# Designing a minibinder for a Synechococcaceae helix-turn-helix protein

The target was a helix-turn-helix domain-containing protein from Synechococcaceae.

Target sequence: MVAGLSCLTPERVPSPGELLRTELERRGWSQSKLALLCGVSMTTVNRVISNRRGITPRLDAVLHRVLGSEPGYWLACNQRYRRSLGVRSAG

Starting binder: MHFIRFPGLSEEEVERMHRIMDEYYNYMAEREKDEPDEEDDHPDIVEYDPKTGVLLINNPALAEFVEKHLKEWIKERNQ

Structure prediction before any mutation:
């Protein structure tokens, strides 16, 4: 009974890095281009994309401006992802 | 002082530069796995004029990597 096992699998929450990588691919943008447009370091963009860093309110604001998302969209993506992992917010 | 100007890049050369920069940071991320790092919000590209393709890079190691590989790419295209 394979169907019963799929019902037990929790729904996967995409990370902000996965969502951002997908958006860059849709636009044909490199991480370097995103960093240029946002006015942030390549290190910051690379670490968000690789899920090494979360989305801060500051980063959400620049992503909203550059990518045209709703304000708070990327921050909410980050919060949902962290909750799905059981990670406590450190502050 | 550590700003290096890349004069007169075409749009295609700028796009290639961005890909080379991505490769540099992917390489550095693999080597820096255990490095205690503070988030640094200083942009690597300080000034960019899209009409001329002129840009300044505020990271000497990155600038050297980009200059070398971009020049090699341009040279290969012209052969």
């Amino acid at each position: 009974m394979v169907a019963g096992l799929s019902c037990l699998t929790p729904e996967r929450v995409p990370s902000p890095g996965e969502l951002l990588r997908t958006e860059l691919e849709r636009r044909g943008w490199s991480q370097s281009k995103l960093a240029l447009l946002c006015g942030v370091s390549m290190t910051t963009v690379n670490r968000v994309i690789s899920n090494r860093r979360g989305i801060t309110p500051r980063l959400d604001a620049v992503l909203h401006r550059v990518l045209g998302s709703e304000p708070g969209y990327w921050l909410a993506c980050n919060q949902r992802y962290r909750r799905s992992l059981g990670v406590r917010s450190a502050g | 002082m550590h700003f290096i100007r890349f004069p007169g890049l075409s749009e295609e050369e700028v796009e290639r530069m961005h890909r080379i920069m991505d490769e540099y940071y992917n390489y550095m991320a693999e080597r820096e796995k255990d490095e205690p790092d503070e988030e640094d919000d200083h942009p690597d590209i300080v000034e960019y004029d899209p009409k001329t393709g002129v840009l300044l890079i505020n990271n000497p190691a990155l600038a050297e990597f980009v200059e070398k590989h971009l020049k090699e790419w341009i040279k290969e295209r012209n052969q």

All structures and binding effects here were computed, and would need experiments to confirm them.

## Round 1: p.Pro43Thr

The first replacement put threonine at Pro43, in a binder loop. The starting design, our initial baseline, had no reliable docked position, so proline had no identifiable partners. With p.Pro43Thr, the binder was predicted to grip the target worse. It also lacked a dependable pose, leaving the reason unclear.

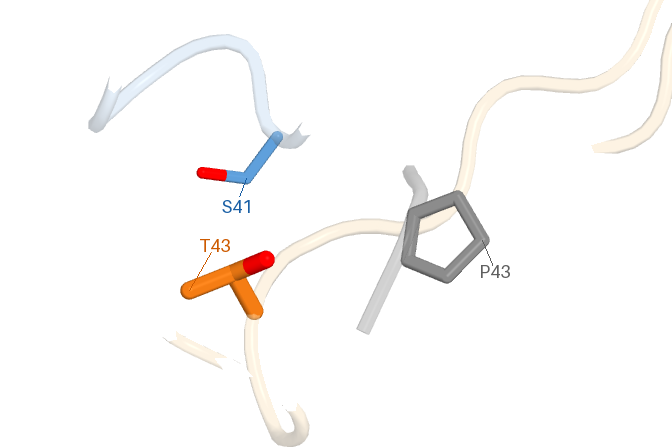
p.Pro43Thr near target Ser41, with the old binder overlaid on the new pose (old side chain gray, new one orange, target residues blue). These views use one predicted model apiece and draw its polar contacts as dashes; the text goes by what most predictions agree on, which may be fewer bonds.

## Round 2: p.Pro43Tyr

The same proline became a large, aromatic tyrosine. Following p.Pro43Tyr, the target was expected to be bound less well than by the baseline. Docking remained uncertain. Both replacements removed proline's backbone constraint, which the loop may have needed.

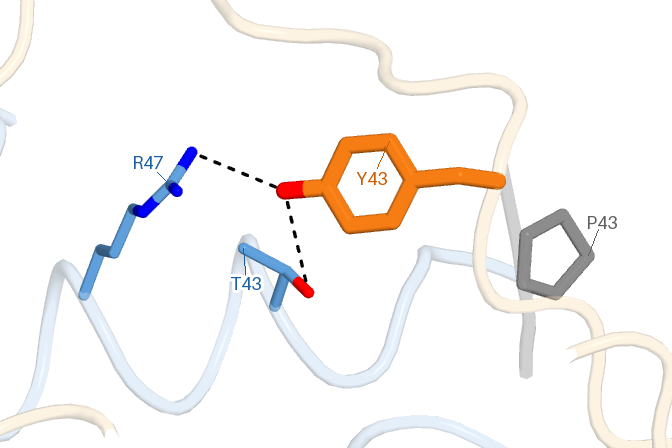
p.Pro43Tyr near target Thr43 and Arg47, with the old binder overlaid on the new pose.

## Round 3: p.Asp41Glu

Binder Asp41, another loop residue with no assignable contacts, was lengthened by one carbon. This weakened predicted binding. With neither design convincingly docked, there was no interface to explain why.

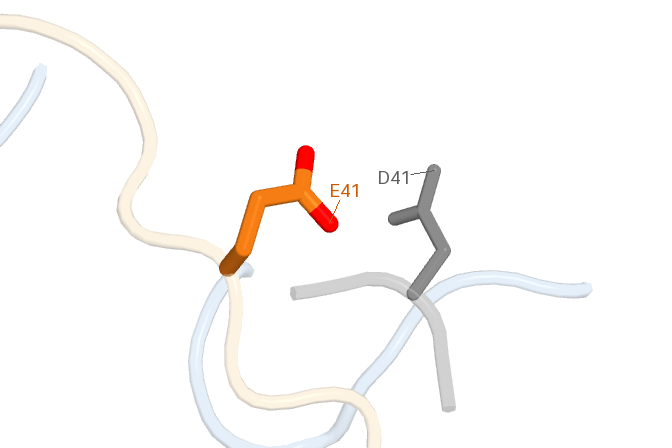
p.Asp41Glu, with the old binder overlaid on the new pose and no target residue close enough to draw.

## Round 4: p.His42Glu

Next door, binder His42, also without known partners, became glutamate. Predicted affinity after p.His42Glu stood above that of the baseline, and the replacement was kept.

The binder now had a credible pose, although Glu42 only grazed target Ser41. Extra negative charge may have suited a target surface bearing Arg47, Arg52 and Arg53, but no direct contact accounted for the gain.

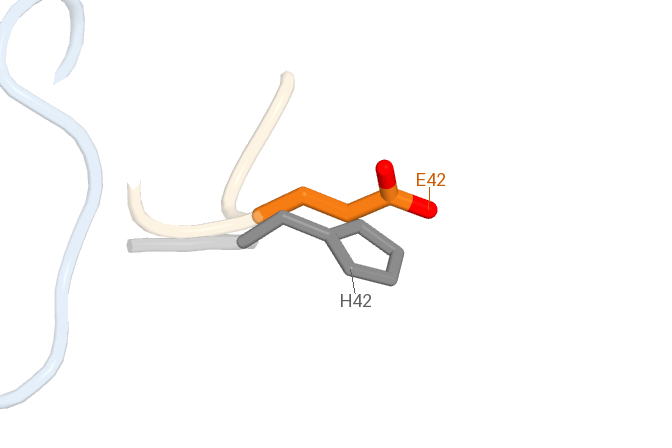
p.His42Glu, with no target residue close enough to draw.

## Round 5: p.Arg19Tyr, p.Tyr25Phe, p.Glu38Pro and p.Asp40Pro

In the binder's first helix, Arg19 had hydrogen-bonded to the backbone of target Gly28, and Tyr25 had rested against target Met42. In the loop, Glu38 had brushed target Arg47 and Arg53, while Asp40 had no lasting partner. Given these four replacements, the variant was expected to far surpass the baseline in binding, and all were carried forward.

Tyr19 lay against target Ser30, Phe25 retained the Met42 contact, and Pro38 met target Thr43. Pro40 made no stable contact. Binder Asp41 gained a hydrogen bond to the backbone of target Ser41, and binder Glu35 switched a backbone hydrogen bond from target Arg52 to Arg47. Better packing and a stiffer loop were plausible causes, but no single replacement could be credited.

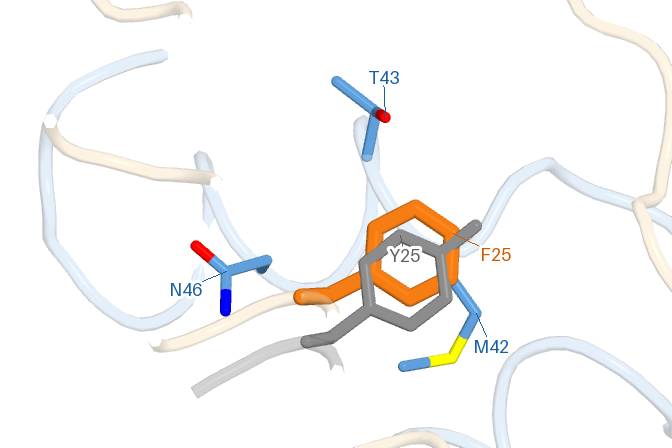
p.Tyr25Phe with target Met42, Thr43 and Asn46.

## Round 6: p.Asp22Lys, p.Phe25Tyr, p.Glu32Asp and p.Pro38Ser

Binder Asp22, in the first helix, had nestled against target Ser30 and Gln31 and hydrogen-bonded to the backbone of Gln31 and Ser32. Binder Phe25 and Pro38 had touched target Met42 and Thr43 respectively, and binder Glu32 had a backbone hydrogen bond with target Arg47. The modelled outcome for this set was much weaker affinity.

The variant no longer docked reliably. With four contact positions altered at once, this round could not single out a cause.

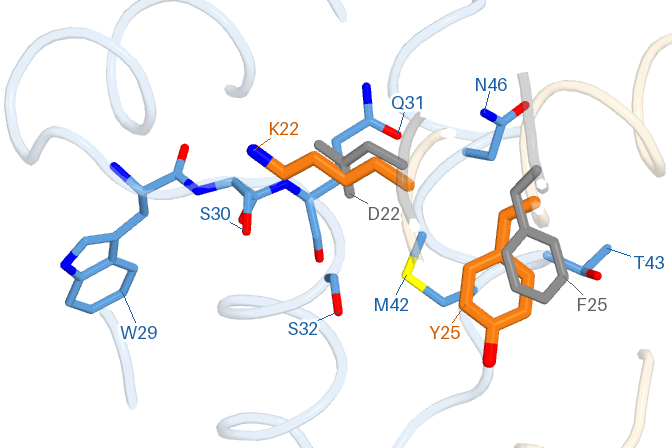
p.Asp22Lys and p.Phe25Tyr overlaid on the earlier pose, with target Trp29 to Ser32, Met42, Thr43 and Asn46.

## Round 7: p.Asp41Glu

This replacement returned in a docked setting. Binder Asp41 now sat against target Val40 and hydrogen-bonded to Ser41, including its backbone, and to Thr44. With glutamate there, the binder was predicted to grip far worse.

Glu41 only skimmed target Ser41 and Thr43. Binder Glu35 lost its backbone bond with target Arg47, though binder Glu32 gained one with Arg52. Since the charge was unchanged, the extra carbon probably pushed the carboxylate beyond its closely spaced partners.

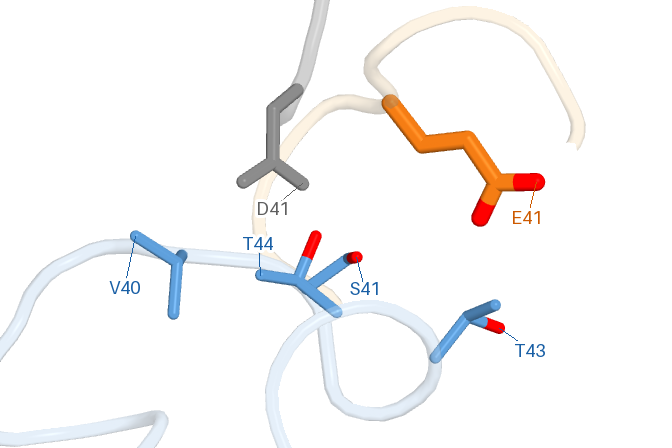
p.Asp41Glu with target Val40, Ser41, Thr43 and Thr44.

## Round 8: p.Glu30Leu

Glu30, in the binder's first helix, had formed a salt bridge with target Arg52. Following p.Glu30Leu, the target was expected to be held much less tightly than by the baseline. Leucine found no lasting contact. It suits helices but cannot pair with arginine's charge, so the lost bridge was the likely cost.

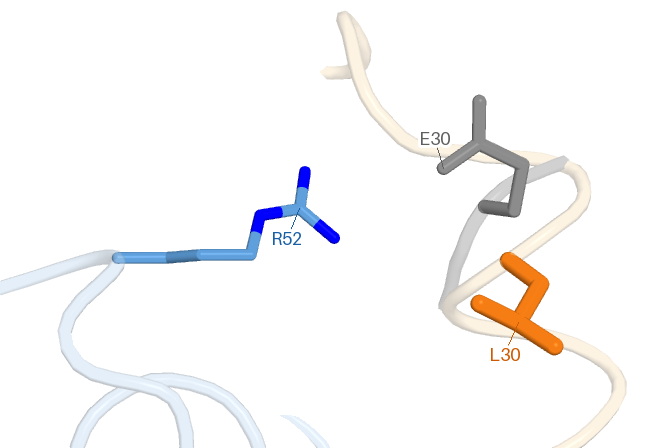
p.Glu30Leu with target Arg52.

## Round 9: p.Glu15Pro

Earlier in that helix, binder Glu15 had made a salt bridge with target Lys33. Replacing it with proline weakened predicted binding. Pro15 had no steady partner, and because proline lacks the backbone hydrogen that helps hold a helix together, it may also have distorted this segment.

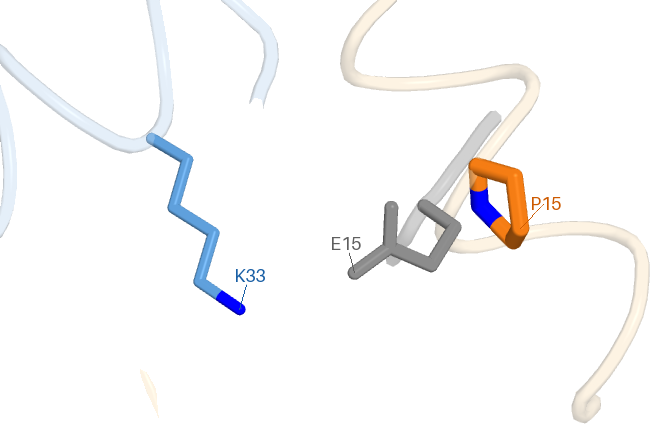
p.Glu15Pro with target Lys33.

## Round 10: p.Asp22Lys

This time binder Asp22, with its hold on target Ser30, Gln31 and Ser32, was replaced alone. Computed affinity after p.Asp22Lys stood far below the baseline's.

The pose again became uncertain, so this replacement could have been enough to explain round 6. A short carboxylate is well suited to accepting hydrogen bonds from backbone amides, which a long, positive lysine cannot do.

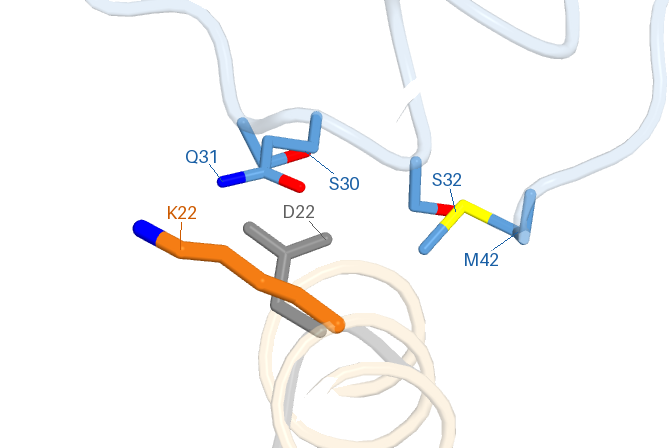
p.Asp22Lys overlaid on the earlier pose, with target Ser30, Gln31, Ser32 and Met42.

## Round 11: p.Glu15His

Binder Glu15, the partner of target Lys33, now became histidine. Given p.Glu15His, the variant was expected to surpass the baseline in binding, and it became the new baseline.

His15 gave up the salt bridge and only brushed target Gly28, while binder Asp22 gained another hydrogen bond to target Ser32. The helix may have settled into a better position. Since the bridge proved dispensable, proline's poor showing in round 9 more likely reflected its effect on the backbone.

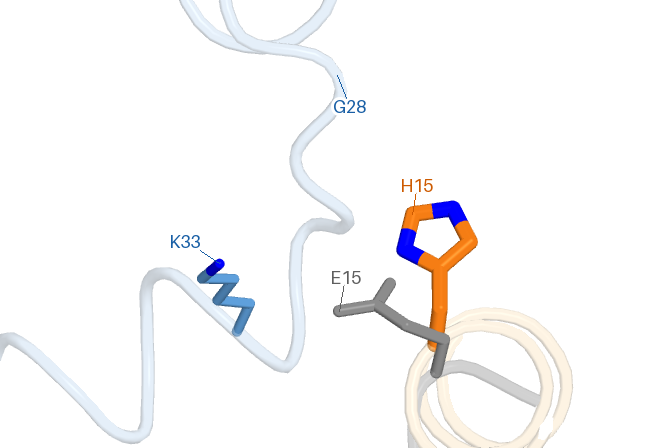
p.Glu15His with target Gly28 and Lys33.

## Round 12: p.Glu39Asp

Binder Glu39 had reached from the loop to form a salt bridge with target Arg53. Shortening it to aspartate greatly weakened predicted affinity.

Asp39 merely grazed target Ser41. Binder Asp41 lost its hydrogen bonds to Ser41, and binder Glu32 lost a salt bridge with target Arg47. New contacts, including a bridge from Asp41 to target Arg58, did not compensate. Aspartate was probably too short to hold Arg53, letting the loop shift.

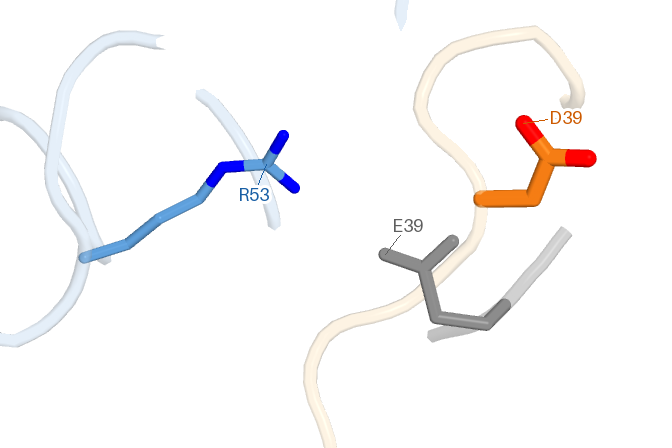
p.Glu39Asp with target Arg53.

## Round 13: p.Glu11Lys

Glu11, early in the binder's first helix, had no persistent target contact. With lysine in its place, the binder was predicted to grip worse. Lys11 found no partner either, and the distant bridge between binder Glu32 and target Arg47 disappeared. Added positive charge may have been unwelcome, but local contacts offered no explanation.

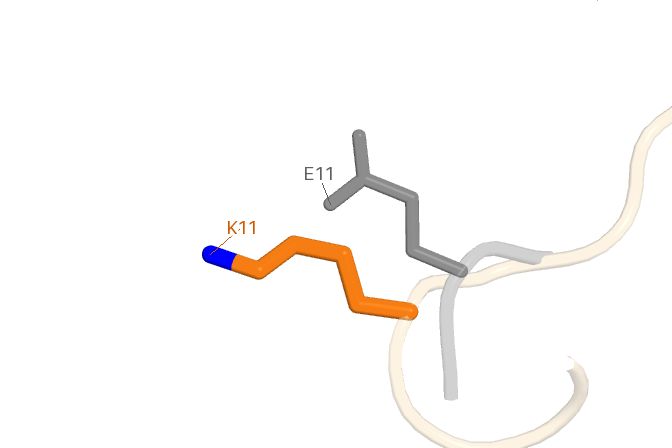
p.Glu11Lys, with no target residue close enough to draw.

## Round 14: p.Tyr19Ser, p.Phe25Leu, p.Asn26Thr and p.Pro43Tyr

Binder Tyr19 had touched target Ser30 and hydrogen-bonded to the Gly28 backbone. Binder Phe25 had leaned on target Met42, Asn26 had hydrogen-bonded to target Asn46, and Pro43 had fitted against target Gly39 and Val40. Following these replacements, the target was expected to be bound far less well than by the baseline.

No trustworthy pose remained. Removing two aromatic rings from the helix, altering a polar partner and adding bulk to the loop could each have contributed.

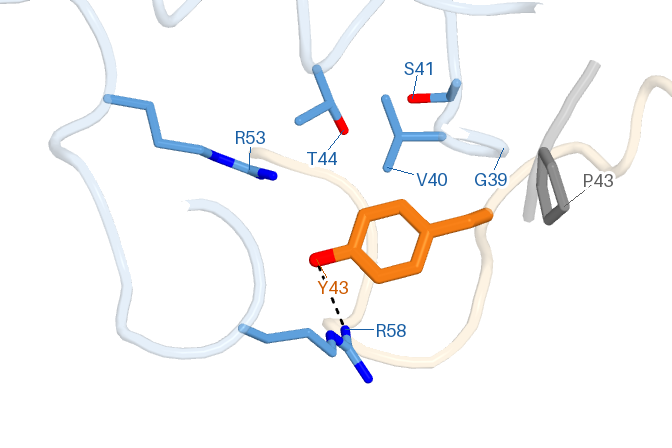
p.Pro43Tyr with target Gly39, Val40, Ser41, Thr44, Arg53 and Arg58.

## Round 15: p.His18Val, p.Glu32Gln, p.Glu42Gly and p.Pro43Ala

In the binder's helix, His18 had hydrogen-bonded to target Ser32 and lain against Lys33, while Glu32 had bridged to target Arg47 and made a backbone bond with Arg52. In the loop, Glu42 had grazed target Ser41, and Pro43 had met target Gly39 and Val40. Together, the replacements sharply weakened predicted binding.

The variant could not be placed with confidence. It had shed a hydrogen-bonding side chain and two negative charges, and probably had a floppier loop, but these effects could not be separated.

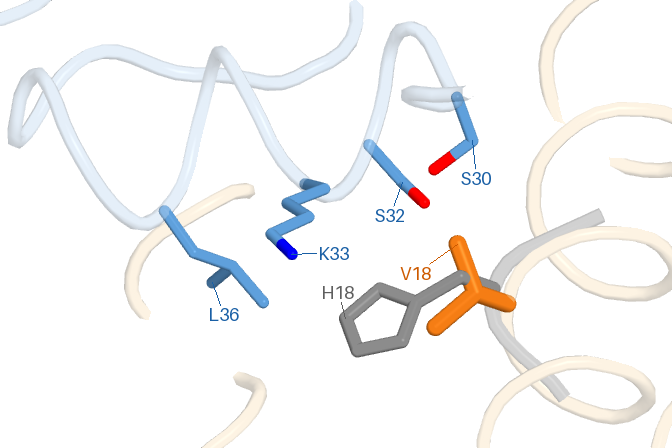
p.His18Val overlaid on the earlier pose, with target Ser30, Ser32, Lys33 and Leu36.

## Round 16: p.Met17Ile

Met17, in the binder's first helix, had no regular contact with the target. Modelled affinity after p.Met17Ile stood far below the baseline's.

Ile17 made no steady contact either. Binder Met21 and Pro43 lost their packing against target Met42 and Val40 respectively, and binder Glu32 traded its Arg47 salt bridge for a backbone bond. Binder Ile45 newly touched target Leu36. Isoleucine branches close to the backbone and may have disturbed the binder's own packing, shifting its binding face.

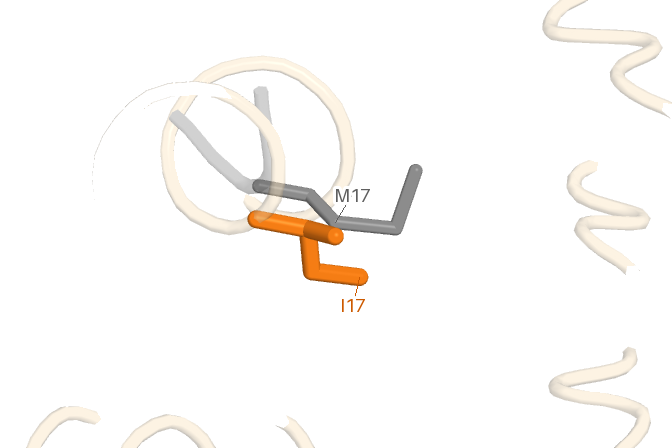
p.Met17Ile, with no target residue close enough to draw.

## Round 17: p.Glu35Asn

Binder Glu35, in the loop, had used its backbone to hydrogen-bond with target Arg47 and Arg52. Given p.Glu35Asn, the variant was expected to fall far short of the baseline in binding.

Asn35 kept only the Arg47 bond. Binder Glu32 gained a backbone bond to that arginine, but binder His18 and Asp22 each lost a hydrogen bond to target Ser32, and Met21 slipped off target Met42. The side chain apparently mattered indirectly, perhaps through its charge or by shaping the loop.

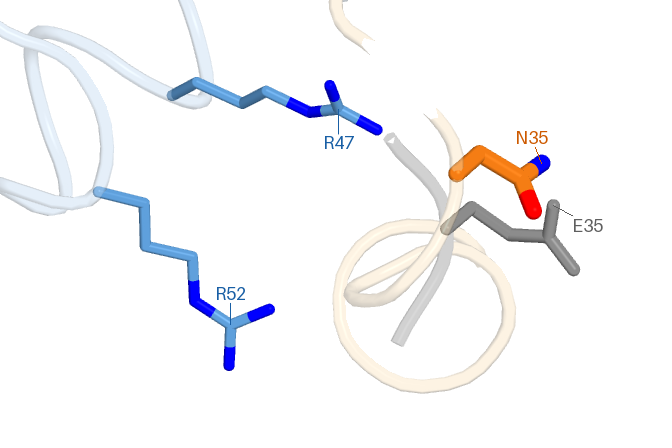
p.Glu35Asn with target Arg47 and Arg52.

## What this target wants from a binder

The best design was the baseline from round 11, carrying p.Glu15His, p.Arg19Tyr, p.Tyr25Phe, p.Glu38Pro, p.Asp40Pro and p.His42Glu. It had a confidently modelled interface and was predicted to bind far better than the starting binder.

Final binder: MHFIRFPGLSEEEVHRMHYIMDEYFNYMAEREKDEPDPEPDEPDIVEYDPKTGVLLINNPALAEFVEKHLKEWIKERNQ

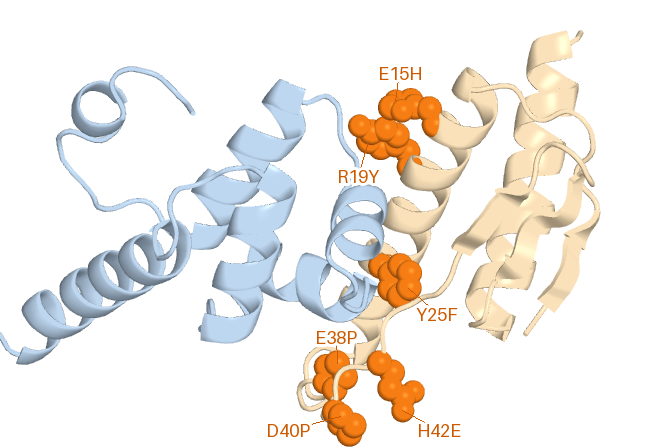
The final complex, with the target pale blue, the binder pale orange and side chains that differ from the start as orange spheres.

Along the binder's helix, the predictions favored a short acid at position 22 to meet the backbone of target Gln31 and Ser32, supported by the rings of His18 and Tyr19. Hydrophobic Met21 and Phe25 covered target Met42, and polar Asn26 paired with target Asn46. Several of these were changed only in groups or not at all, so their individual importance remained uncertain.

Facing target Arg47, Arg52 and Arg53, the predictions favored an acidic stretch of binder, including Glu30, Glu32, Glu35, Asp37 and Glu39. Length mattered as well as charge: position 39 preferred glutamate to reach target Arg53, while position 41 preferred aspartate to fit target Ser41 and Thr44. Compact binder prolines at 38 and 43 supplied packing and probably steadied the loop.

The predictions argued against lysine at binder positions 11 and 22, proline at 15, isoleucine at 17, and neutral replacements for Glu30 or Glu35. Even positions with no direct target contact needed care.